# Tuning a minibinder against an AP2/ERF domain-containing protein

Our target is an AP2/ERF domain-containing protein from the bacterial family Erwiniaceae, and the sequence we use may be just one domain of it.

Target sequence: MPPLNLIRDLLFYNEKTGVFFWRVTRGVRKKGAVAGTIDPKGYVSITISKKRYRAHRLAWYYFYGSEPDLDIDHINRKPSDNRISNLRLATKFQNHHNQGVSKNNKTGFKGVHFSQREGKYLSQITINHKRISLGYHNTAEEANQAYLKAAELYQGKFSLK

The site is a patch of strands bordered by loops. We approach it with a 64-residue minibinder, mainly through its first two helices and the loop after each.

Starting binder: MKRYTAEELVAIALEAYEELKREGFSEEEFSDGLGAILRVAYENYEVEISLEEAERLFRERVRR

Predicted structure:
């Protein structure tokens, strides 16, 4: 990924529409124009410094301020719908909706809750007033490691347990 | 099934439009892209009305 400063200097991300706009004119790309191209599978890509990036990964990075450790899923399964509310971190095992997350933190680890439906531990963190899934993990300790890593990258402080 | 009214869709597009203005974009800079804001919102939300009607309402609101 390019540095976040560069991304925010070149692009503006509107979270409600999921759209990137160019902040600067370079050649045929005009300031204010919609950024990105759609491939045959429906994914949006944006070229920065001669490299192509998936717009949903750029959107996550732009909005939350840290690179995603996992793949990004489109909740409604429309690959061109890059509204931040339609994006979530995914694991290779995530195939259905989360259940049982409403219970308070009985695991003893901040941001970690047992999902009875998955039979696994869900890791979540709140960033910029949004609850973010960090995926399902086989143990509470693994889920906590995901939480701590996200907290360090995003909050940069004493984010322990 | 959640369906959005024309008013809800236009409000979302107007918020994006006003945010672009706050971010230092002039109306001239995105005049060609105004319709694109609405079309992308239309594609991303399930809407009860036609795209043509949504476009008409959006342009009326932008001109105010």
């Amino acid at each position: 990924m390019p540095p976040l400063n560069l991304i925010r200097d070149l692009l503006f991300y509107n979270e409600k529409t999921g759209v990137f706009f160019w902040r600067v004119t370079r050649g045929v790309r005009k300031k204010g124009a919609v950024a990105g191209t759609i491939d045959p599978k429906g994914y949006v890509s944006i070229t920065i410094s001669k490299k192509r990036y998936r717009a949903h990964r750029l959107a996550w990075y732009y909005f939350y301020g840290s690179e995603p450790d996992l793949d990004i899923d489109h909740i409604n399964r429309k690959p061109s719908d890059n509204r931040i509310s339609n994006l979530r971190l995914a694991t290779k095992f995530q195939n259905h909706h989360n259940q049982g997350v409403s219970k308070n933190n009985k695991t003893g680890f901040k941001g970690v809750h047992f999902s009875q439906r998955e039979g696994k531990y869900l890791s979540q963190i709140t960033i910029n007033h949004k609850r973010i899934s960090l995926g399902y993990h086989n143990t509470a300790e693994e889920a906590n490691q995901a939480y701590l890593k996200a907290a360090e990258l995003y909050q940069g402080k004493f984010s322990l347990k | 099934m959640k369906r959005y009214t024309a008013e809800e869709l236009v409000a979302i597009a107007l918020e994006a439009y006003e945010e672009l203005k706050r971010e230092g974009f002039s109306e001239e800079e995105f005049s060609d892209g105004l319709g694109a804001i609405l079309r992308v919102a239309y594609e991303n939300y399930e809407v009860e009305i036609s795209l043509e009607e949504a476009e008409r309402l959006f342009r009326e609101r932008v001109r105010r």

On the target, the strands present Phe12, Val19, Phe21 and Trp22, while the loops carry charged residues such as Glu15, Lys16, Arg23, Lys31, Lys78 and Arg83. All the structures and binding effects here are model predictions, so experiments might tell a different story.

We compare each variant with the working design, the best one up to that point. Try guessing each outcome as we go.

## Variant 1: G24Y

We begin in the loop between the helices, where binder Gly24 makes a backbone hydrogen bond to target Lys31. Owing to G24Y, the complex is predicted to weaken greatly, so we keep the starting design. The variant has no reliable placement on the target. Glycine can adopt backbone angles that other residues find costly, and this turn may depend on them.

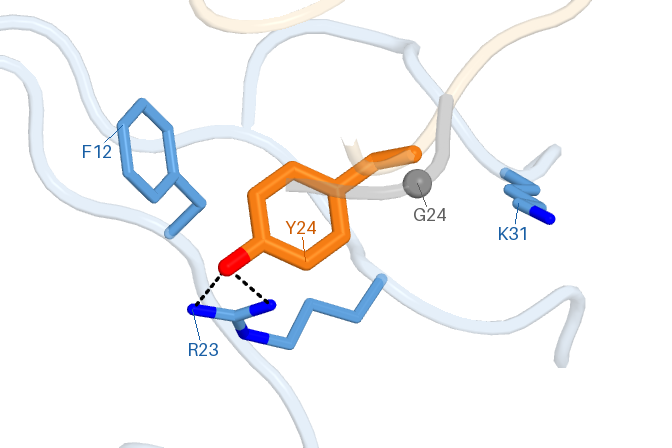
G24Y beside target Phe12, Arg23 and Lys31, with the old side chain gray, the new one orange and the target's residues blue. In every panel, a dashed line is a polar contact in that particular model; the text goes by what most predictions agree on, which may be fewer bonds.

## Variant 2: E29L and Y45M

Binder Glu29 lies against target Lys31 and forms a salt bridge with it. Binder Tyr45 hydrogen-bonds to the backbone of target Lys16 and rests on Arg83. Of the two, the working design and this double variant, the better predicted binder is the working design, which stays. The variant's position is uncertain. Both replacements remove a polar group that had a partner, so either could be responsible.

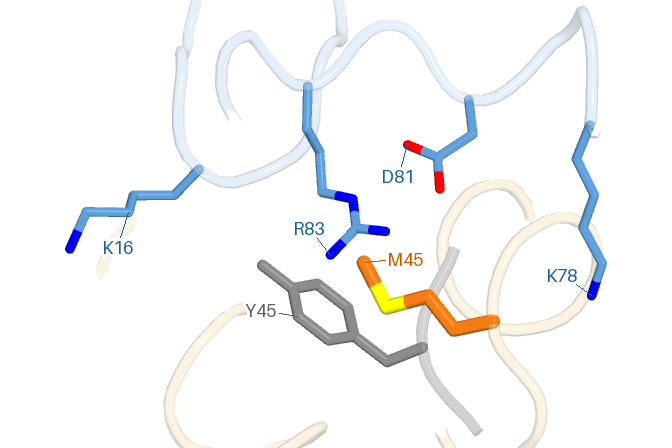
Y45M with target Lys16, Lys78, Asp81 and Arg83.

## Variant 3: I12T and E19L

In helix 1, binder Ile12 only grazes target Lys16 and Thr17, while binder Glu19 leans on target Phe12 and hydrogen-bonds to Asn14. Following I12T and E19L, the target is expected to be bound less well, and we drop both. No dependable arrangement emerges. Leucine cannot make that hydrogen bond, and threonine is less favorable in a helix, but we cannot separate their effects.

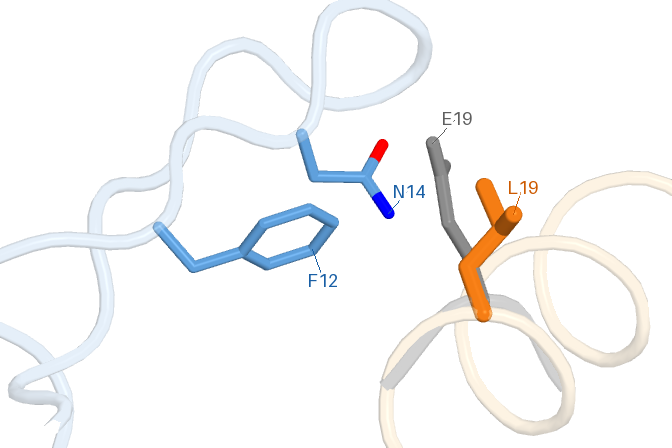
E19L with target Phe12 and Asn14.

## Variant 4: F25Y and Y45W

Binder Phe25 nestles among target Phe12, Trp22, Arg23, Lys31 and Gly32, and binder Tyr45 meets target Lys16 and Arg83. Introduced together, F25Y and Y45W are a setback for predicted binding, and neither is kept. We get no trustworthy complex to inspect. The added hydroxyl may crowd the first spot, or tryptophan may fit the second poorly.

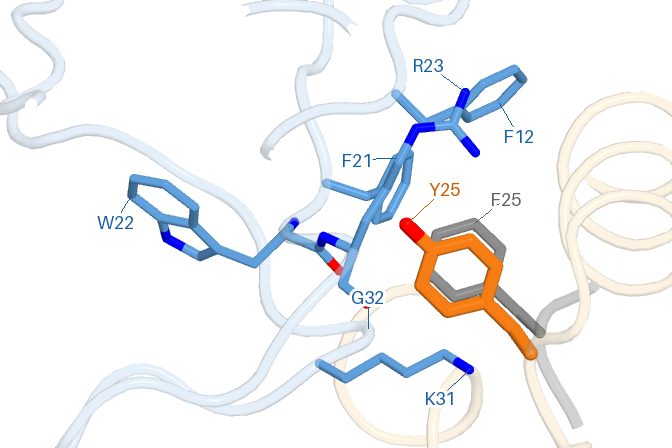
F25Y among target Phe12, Phe21, Trp22, Arg23, Lys31 and Gly32.

## Variant 5: N44Y

At the end of helix 2, binder Asn44 touches target Asp81 and Arg83, hydrogen-bonds to the backbone of Thr17, and bonds through its own backbone to Arg83. Following N44Y, computed affinity decreases, so asparagine stays. The variant's docking is unresolved. A small amide probably suits this polar corner better than a bulky ring does.

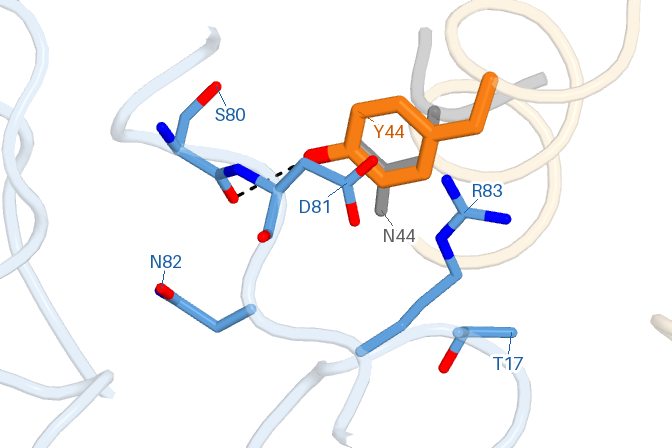
N44Y with target Thr17, Ser80, Asp81, Asn82 and Arg83.

## Variant 6: G24Q

Back to binder Gly24 and its backbone bond to target Lys31, now with a slimmer, polar replacement. In this binder, G24Q reduces predicted binding, and we set it aside. Again the placement is unreliable. Glutamine costs less than tyrosine did, but two such different side chains both losing suggests that the turn needs glycine itself.

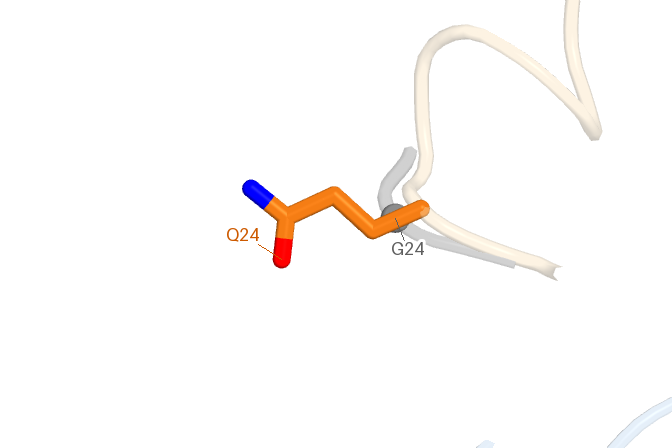
G24Q, with no target residue close enough to be drawn.

## Variant 7: A36Y and I37M

These are neighbors in helix 2. Binder Ala36 just brushes target Val34, and binder Ile37 sits against target Phe21. Owing to A36Y and I37M, the modelled complex strengthens greatly, and this becomes our working design.

Tyr36 now lies firmly against Val34, and Met37 reaches target Asn14, Thr17, Val19 and Phe21. Elsewhere, binder Asn44 gains a hydrogen bond to target Lys78 and Tyr45 settles against Lys16, while binder Val40 loses contact with Val19. The longer side chains probably cover the nonpolar strand surface more fully, though we cannot divide the credit.

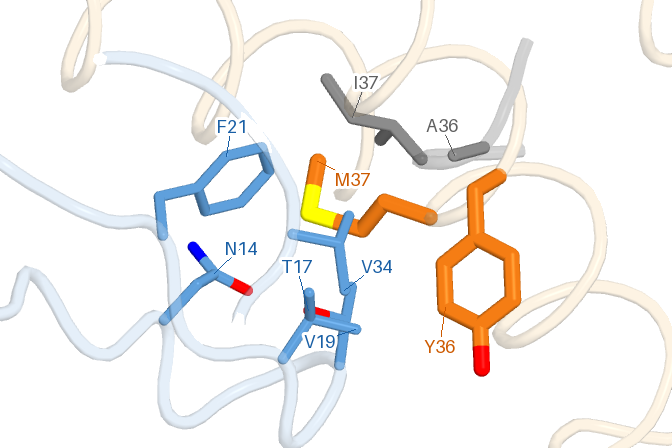
A36Y and I37M with target Asn14, Thr17, Val19, Phe21 and Val34.

## Variant 8: E19R

Now we reverse a charge at binder Glu19, which touches target Phe12 and hydrogen-bonds to Asn14. Between the working design and the E19R variant, the better predicted binder is the variant, so we carry it forward. Arg19 keeps the Phe12 contact and trades the hydrogen bond for a salt bridge with target Glu15. Putting a positive charge near that acid, in place of a negative one, is the likely benefit.

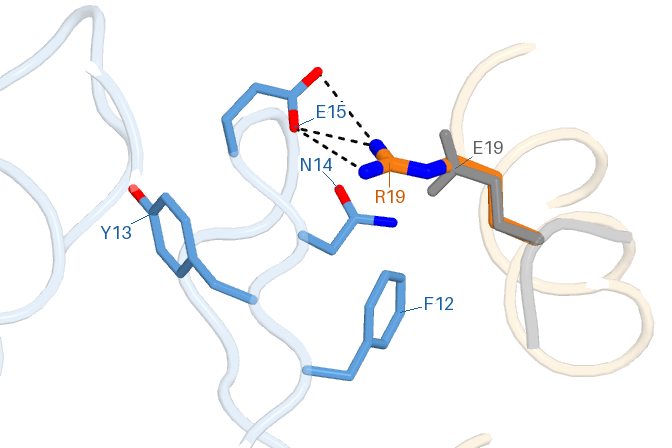
E19R with target Phe12, Tyr13, Asn14 and Glu15.

## Variant 9: A16L

Binder Ala16, in helix 1, makes only glancing contact with target Asn14 and Thr17. Following A16L, the target is predicted to be bound far less well, and alanine stays.

Leu16 does reach target Phe12, Asn14 and Phe21, and binder Glu43 gains a backbone hydrogen bond to Lys78. But binder Met37 loses its hold on Phe21. Leucine seems to intrude on space that is already well used, so new contacts need not mean a better fit.

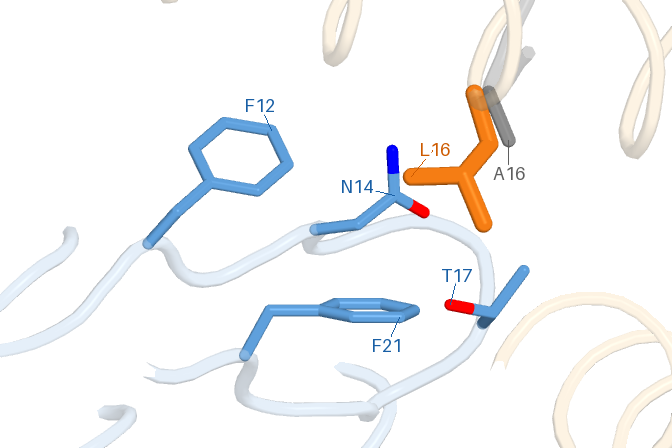
A16L with target Phe12, Asn14, Thr17 and Phe21.

## Variant 10: F25I

This time we change binder Phe25 alone, in its niche among target Phe12, Trp22, Arg23, Lys31 and Gly32. Introduced into this binder, F25I is a major setback for predicted binding, and we discard it. The variant cannot be placed with any certainty. Isoleucine is hydrophobic too, but it is shorter and branched, so the niche probably calls for the shape of a flat phenyl ring.

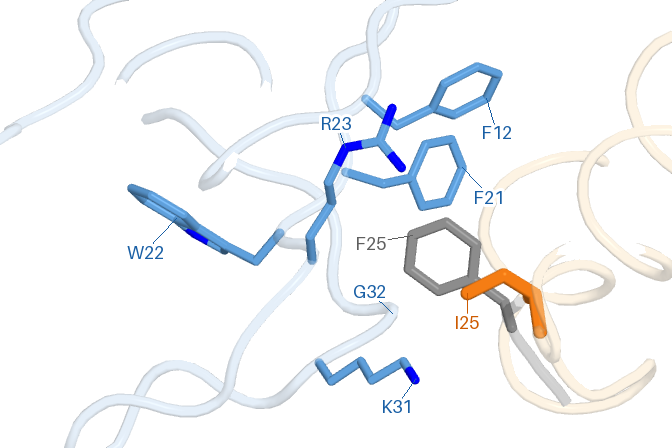
F25I, overlaid on the earlier design, with target Phe12, Phe21, Trp22, Arg23, Lys31 and Gly32.

## Variant 11: M37A

In the working design, binder Met37 spans target Thr17, Val19 and Phe21. Following M37A, computed affinity decreases sharply, and we keep methionine. Ala37 reaches only Val19, presumably leaving a gap over the strands. This supports a long side chain here, although it does not tell us how much methionine gained over the original isoleucine.

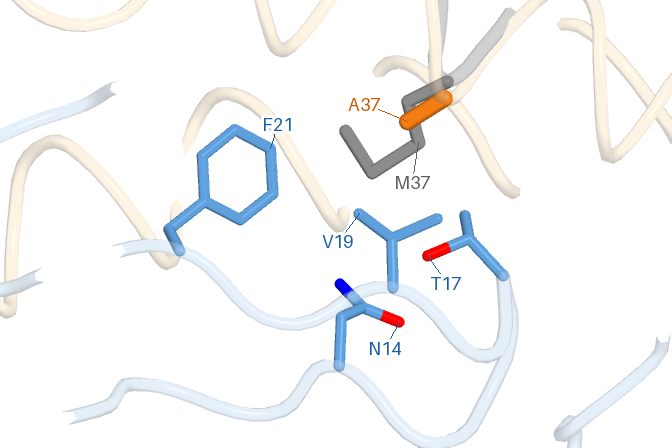
M37A with target Asn14, Thr17, Val19 and Phe21.

## Variant 12: Y45Q

Binder Tyr45 lies against target Lys16 and Arg83 and hydrogen-bonds to the Lys16 backbone. In this binder, Y45Q greatly reduces predicted binding, so tyrosine remains. Gln45 manages only a faint contact with Arg83. Tyrosine probably works by offering a ring to those long basic side chains while holding a hydroxyl at the right distance. Methionine and tryptophan lack that combination too, though we saw them only in double variants.

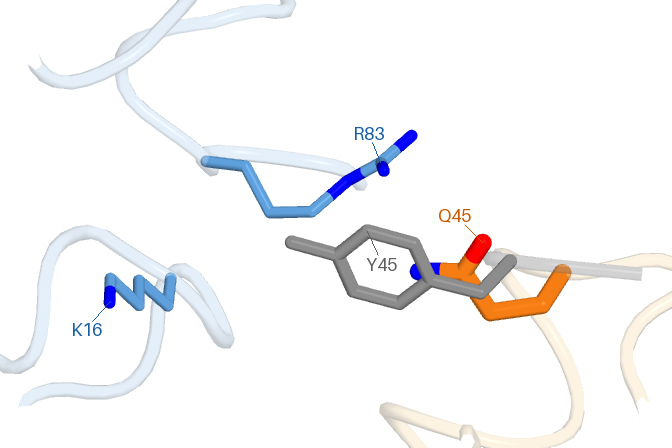
Y45Q with target Lys16 and Arg83.

## Variant 13: L34K

Binder Leu34, in helix 2, has just a slight contact with target Phe21. Owing to L34K, the complex is expected to weaken greatly, and we keep leucine.

Lys34 finds no lasting partner on the target. Binder Val40 and Asn44 pick up contacts with target Thr17, and Asn44 with Arg83, so the contacts do not explain the loss. Perhaps leucine supports the binder's own core, where a charge would be costly.

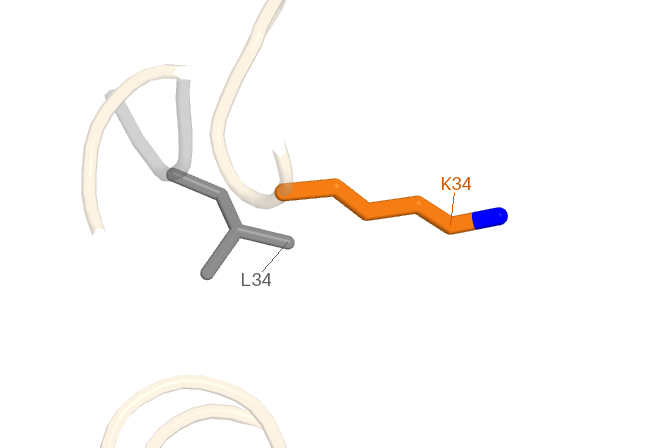
L34K, with no target residue near enough to be drawn.

## Variant 14: A16Y and F30H

Both positions touch the target lightly: binder Ala16 at Asn14 and Thr17, and binder Phe30 at Phe21 and Gly32. Of the working design and this variant, the better predicted binder is by far the working design, which stands. The variant has no convincing docked position. Crowding by tyrosine would agree with what leucine did at 16, but the more polar histidine at 30 may also contribute.

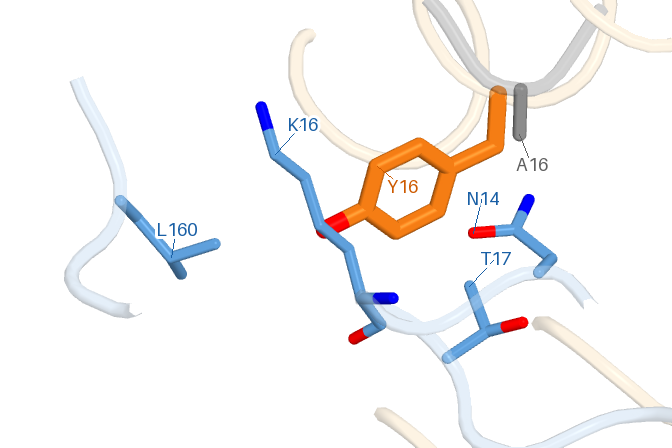
A16Y with target Asn14, Lys16, Thr17 and Leu160.

## Variant 15: E23L

Near the end of helix 1, binder Glu23 rests against target Phe12 and forms a salt bridge with target Arg23. Following E23L, the target is predicted to be bound much more weakly, so glutamate stays.

The binder shifts position, and Leu23 makes no persistent contact. Binder Gly24 also loses its bond to target Lys31, and Phe25 comes away from Phe12. The salt bridge probably helps hold this whole loop in place.

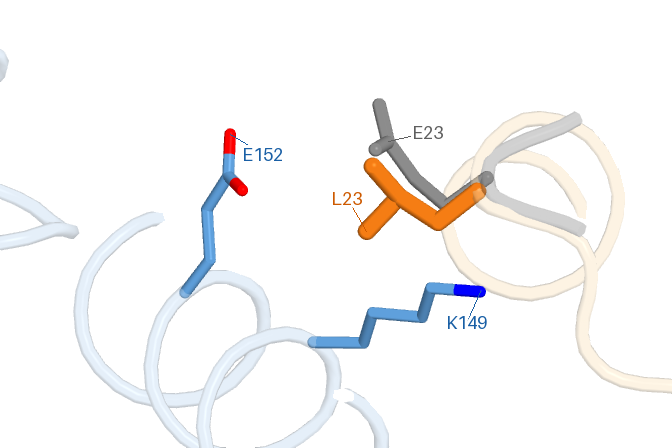
E23L, with the old binder superimposed on the new, beside target Lys149 and Glu152.

## Variant 16: E46P

Binder Glu46 sits in the loop after helix 2 and has no regular contact with the target. Introduced into this binder, E46P is an improvement for predicted binding, and it joins the working design.

Pro46 has no stable target contact either, but nearby binder Asn44 now rests against target Arg83. Proline restricts the backbone, so it may steady the stretch carrying Asn44 and Tyr45. The contacts alone cannot establish that.

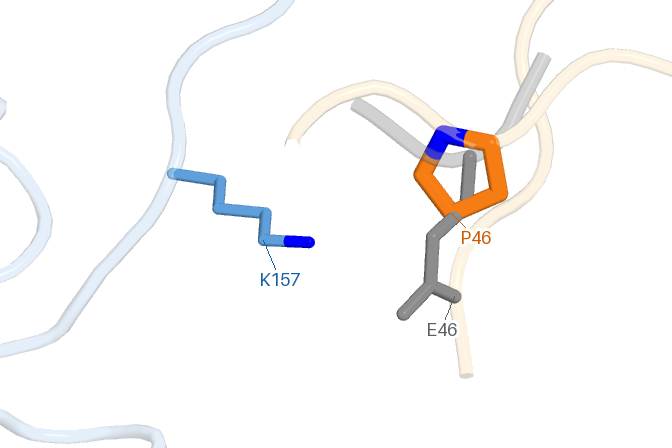
E46P with target Lys157.

## Variant 17: R19E

Binder Arg19 touches target Phe12 and pairs with target Glu15, and here we restore the original glutamate. With the working design as reference, computed affinity following R19E decreases, so arginine stays. Glu19 keeps the Phe12 contact and recovers the hydrogen bond to Asn14, but the salt bridge is gone. Both directions of this swap point to a preference for positive charge here.

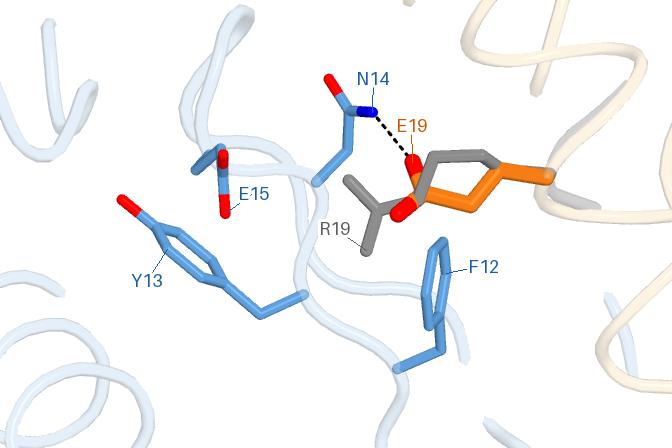
R19E with target Phe12, Tyr13, Asn14 and Glu15.

## Variant 18: A16L

With Pro46 in place, we revisit binder Ala16, which still only skims target Asn14 and Thr17. In this binder, A16L greatly reduces predicted binding, and we leave it out. This time there is no credible docked structure. Every larger residue tried here has lost ground, which suggests that alanine's light contact reflects a lack of room.

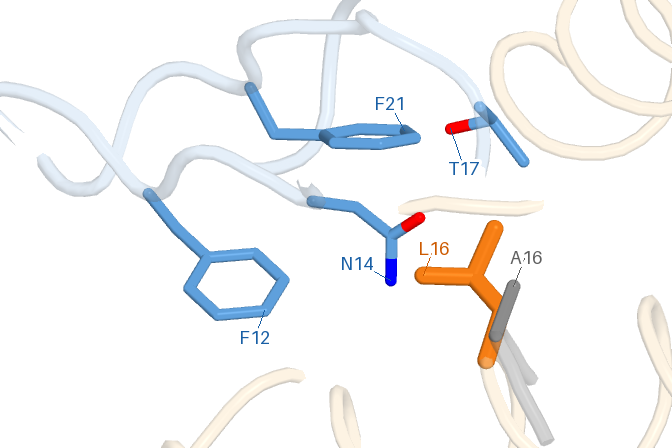
A16L with target Phe12, Asn14, Thr17 and Phe21.

## Variant 19: M37A

In the same background, we shorten binder Met37, which covers target Thr17, Val19 and Phe21. Owing to M37A, the modelled complex weakens, though less drastically than before, and methionine stays. Ala37 touches Thr17 and Val19 but misses Phe21. Both alanine variants lose that ring, so reaching it is probably an important part of methionine's job.

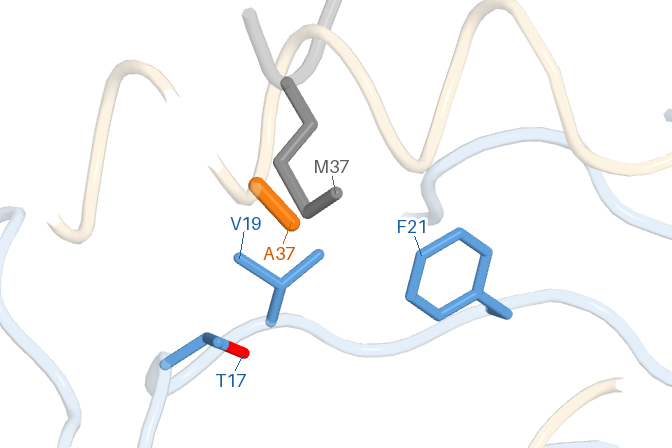
M37A with target Thr17, Val19 and Phe21.

## The resulting design

The best design overall carries E19R, A36Y, I37M and E46P. It is predicted to bind far better than the starting design, with a confidently modelled interface.

Final binder: MKRYTAEELVAIALEAYERLKREGFSEEEFSDGLGYMLRVAYENYPVEISLEEAERLFRERVRR

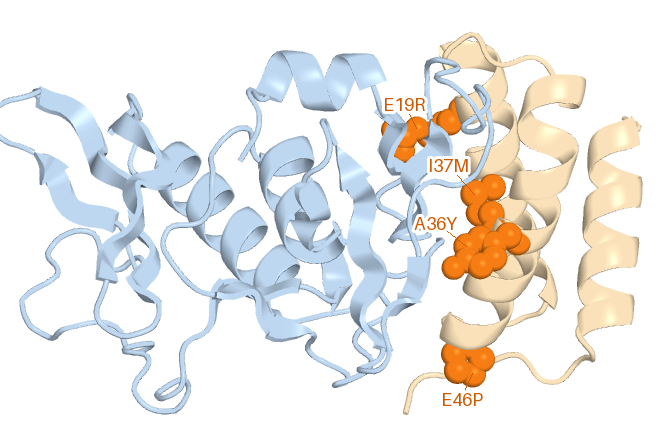
The whole final complex, with the target pale blue, the binder pale orange and the side chains that differ from the start as orange spheres.

## What this target wants

The predictions favor a closely fitted nonpolar center. On the binder, that means a phenyl ring at 25 beside target Phe12 and Trp22, and a long, flexible Met37 across target Thr17, Val19 and Phe21. Binder Tyr36 covers target Val19 and Val34, though it was never tested alone. Binder Leu20 and Val40, which were never varied, complete the patch.

Around that center, they favor complementary charges: binder Arg19 for target Glu15, and binder Glu23 for target Arg23. The final model also pairs binder Glu15, Glu29 and Glu43 with target Lys16, Lys31 and Lys78, respectively, although no variant isolates those pairs. At the end of helix 2, the preference is for a small polar Asn44 by target Lys78, Asp81 and Arg83, then Tyr45 with its ring and hydroxyl, then Pro46.

They disfavor adding bulk at binder Ala16 or Asn44, giving Gly24 a side chain, shrinking Phe25, Met37 or Tyr45, removing the charge at Glu23, and putting lysine in place of Leu34. So before enlarging or replacing a residue that hardly touches this target, ask what space or support it provides for its neighbors.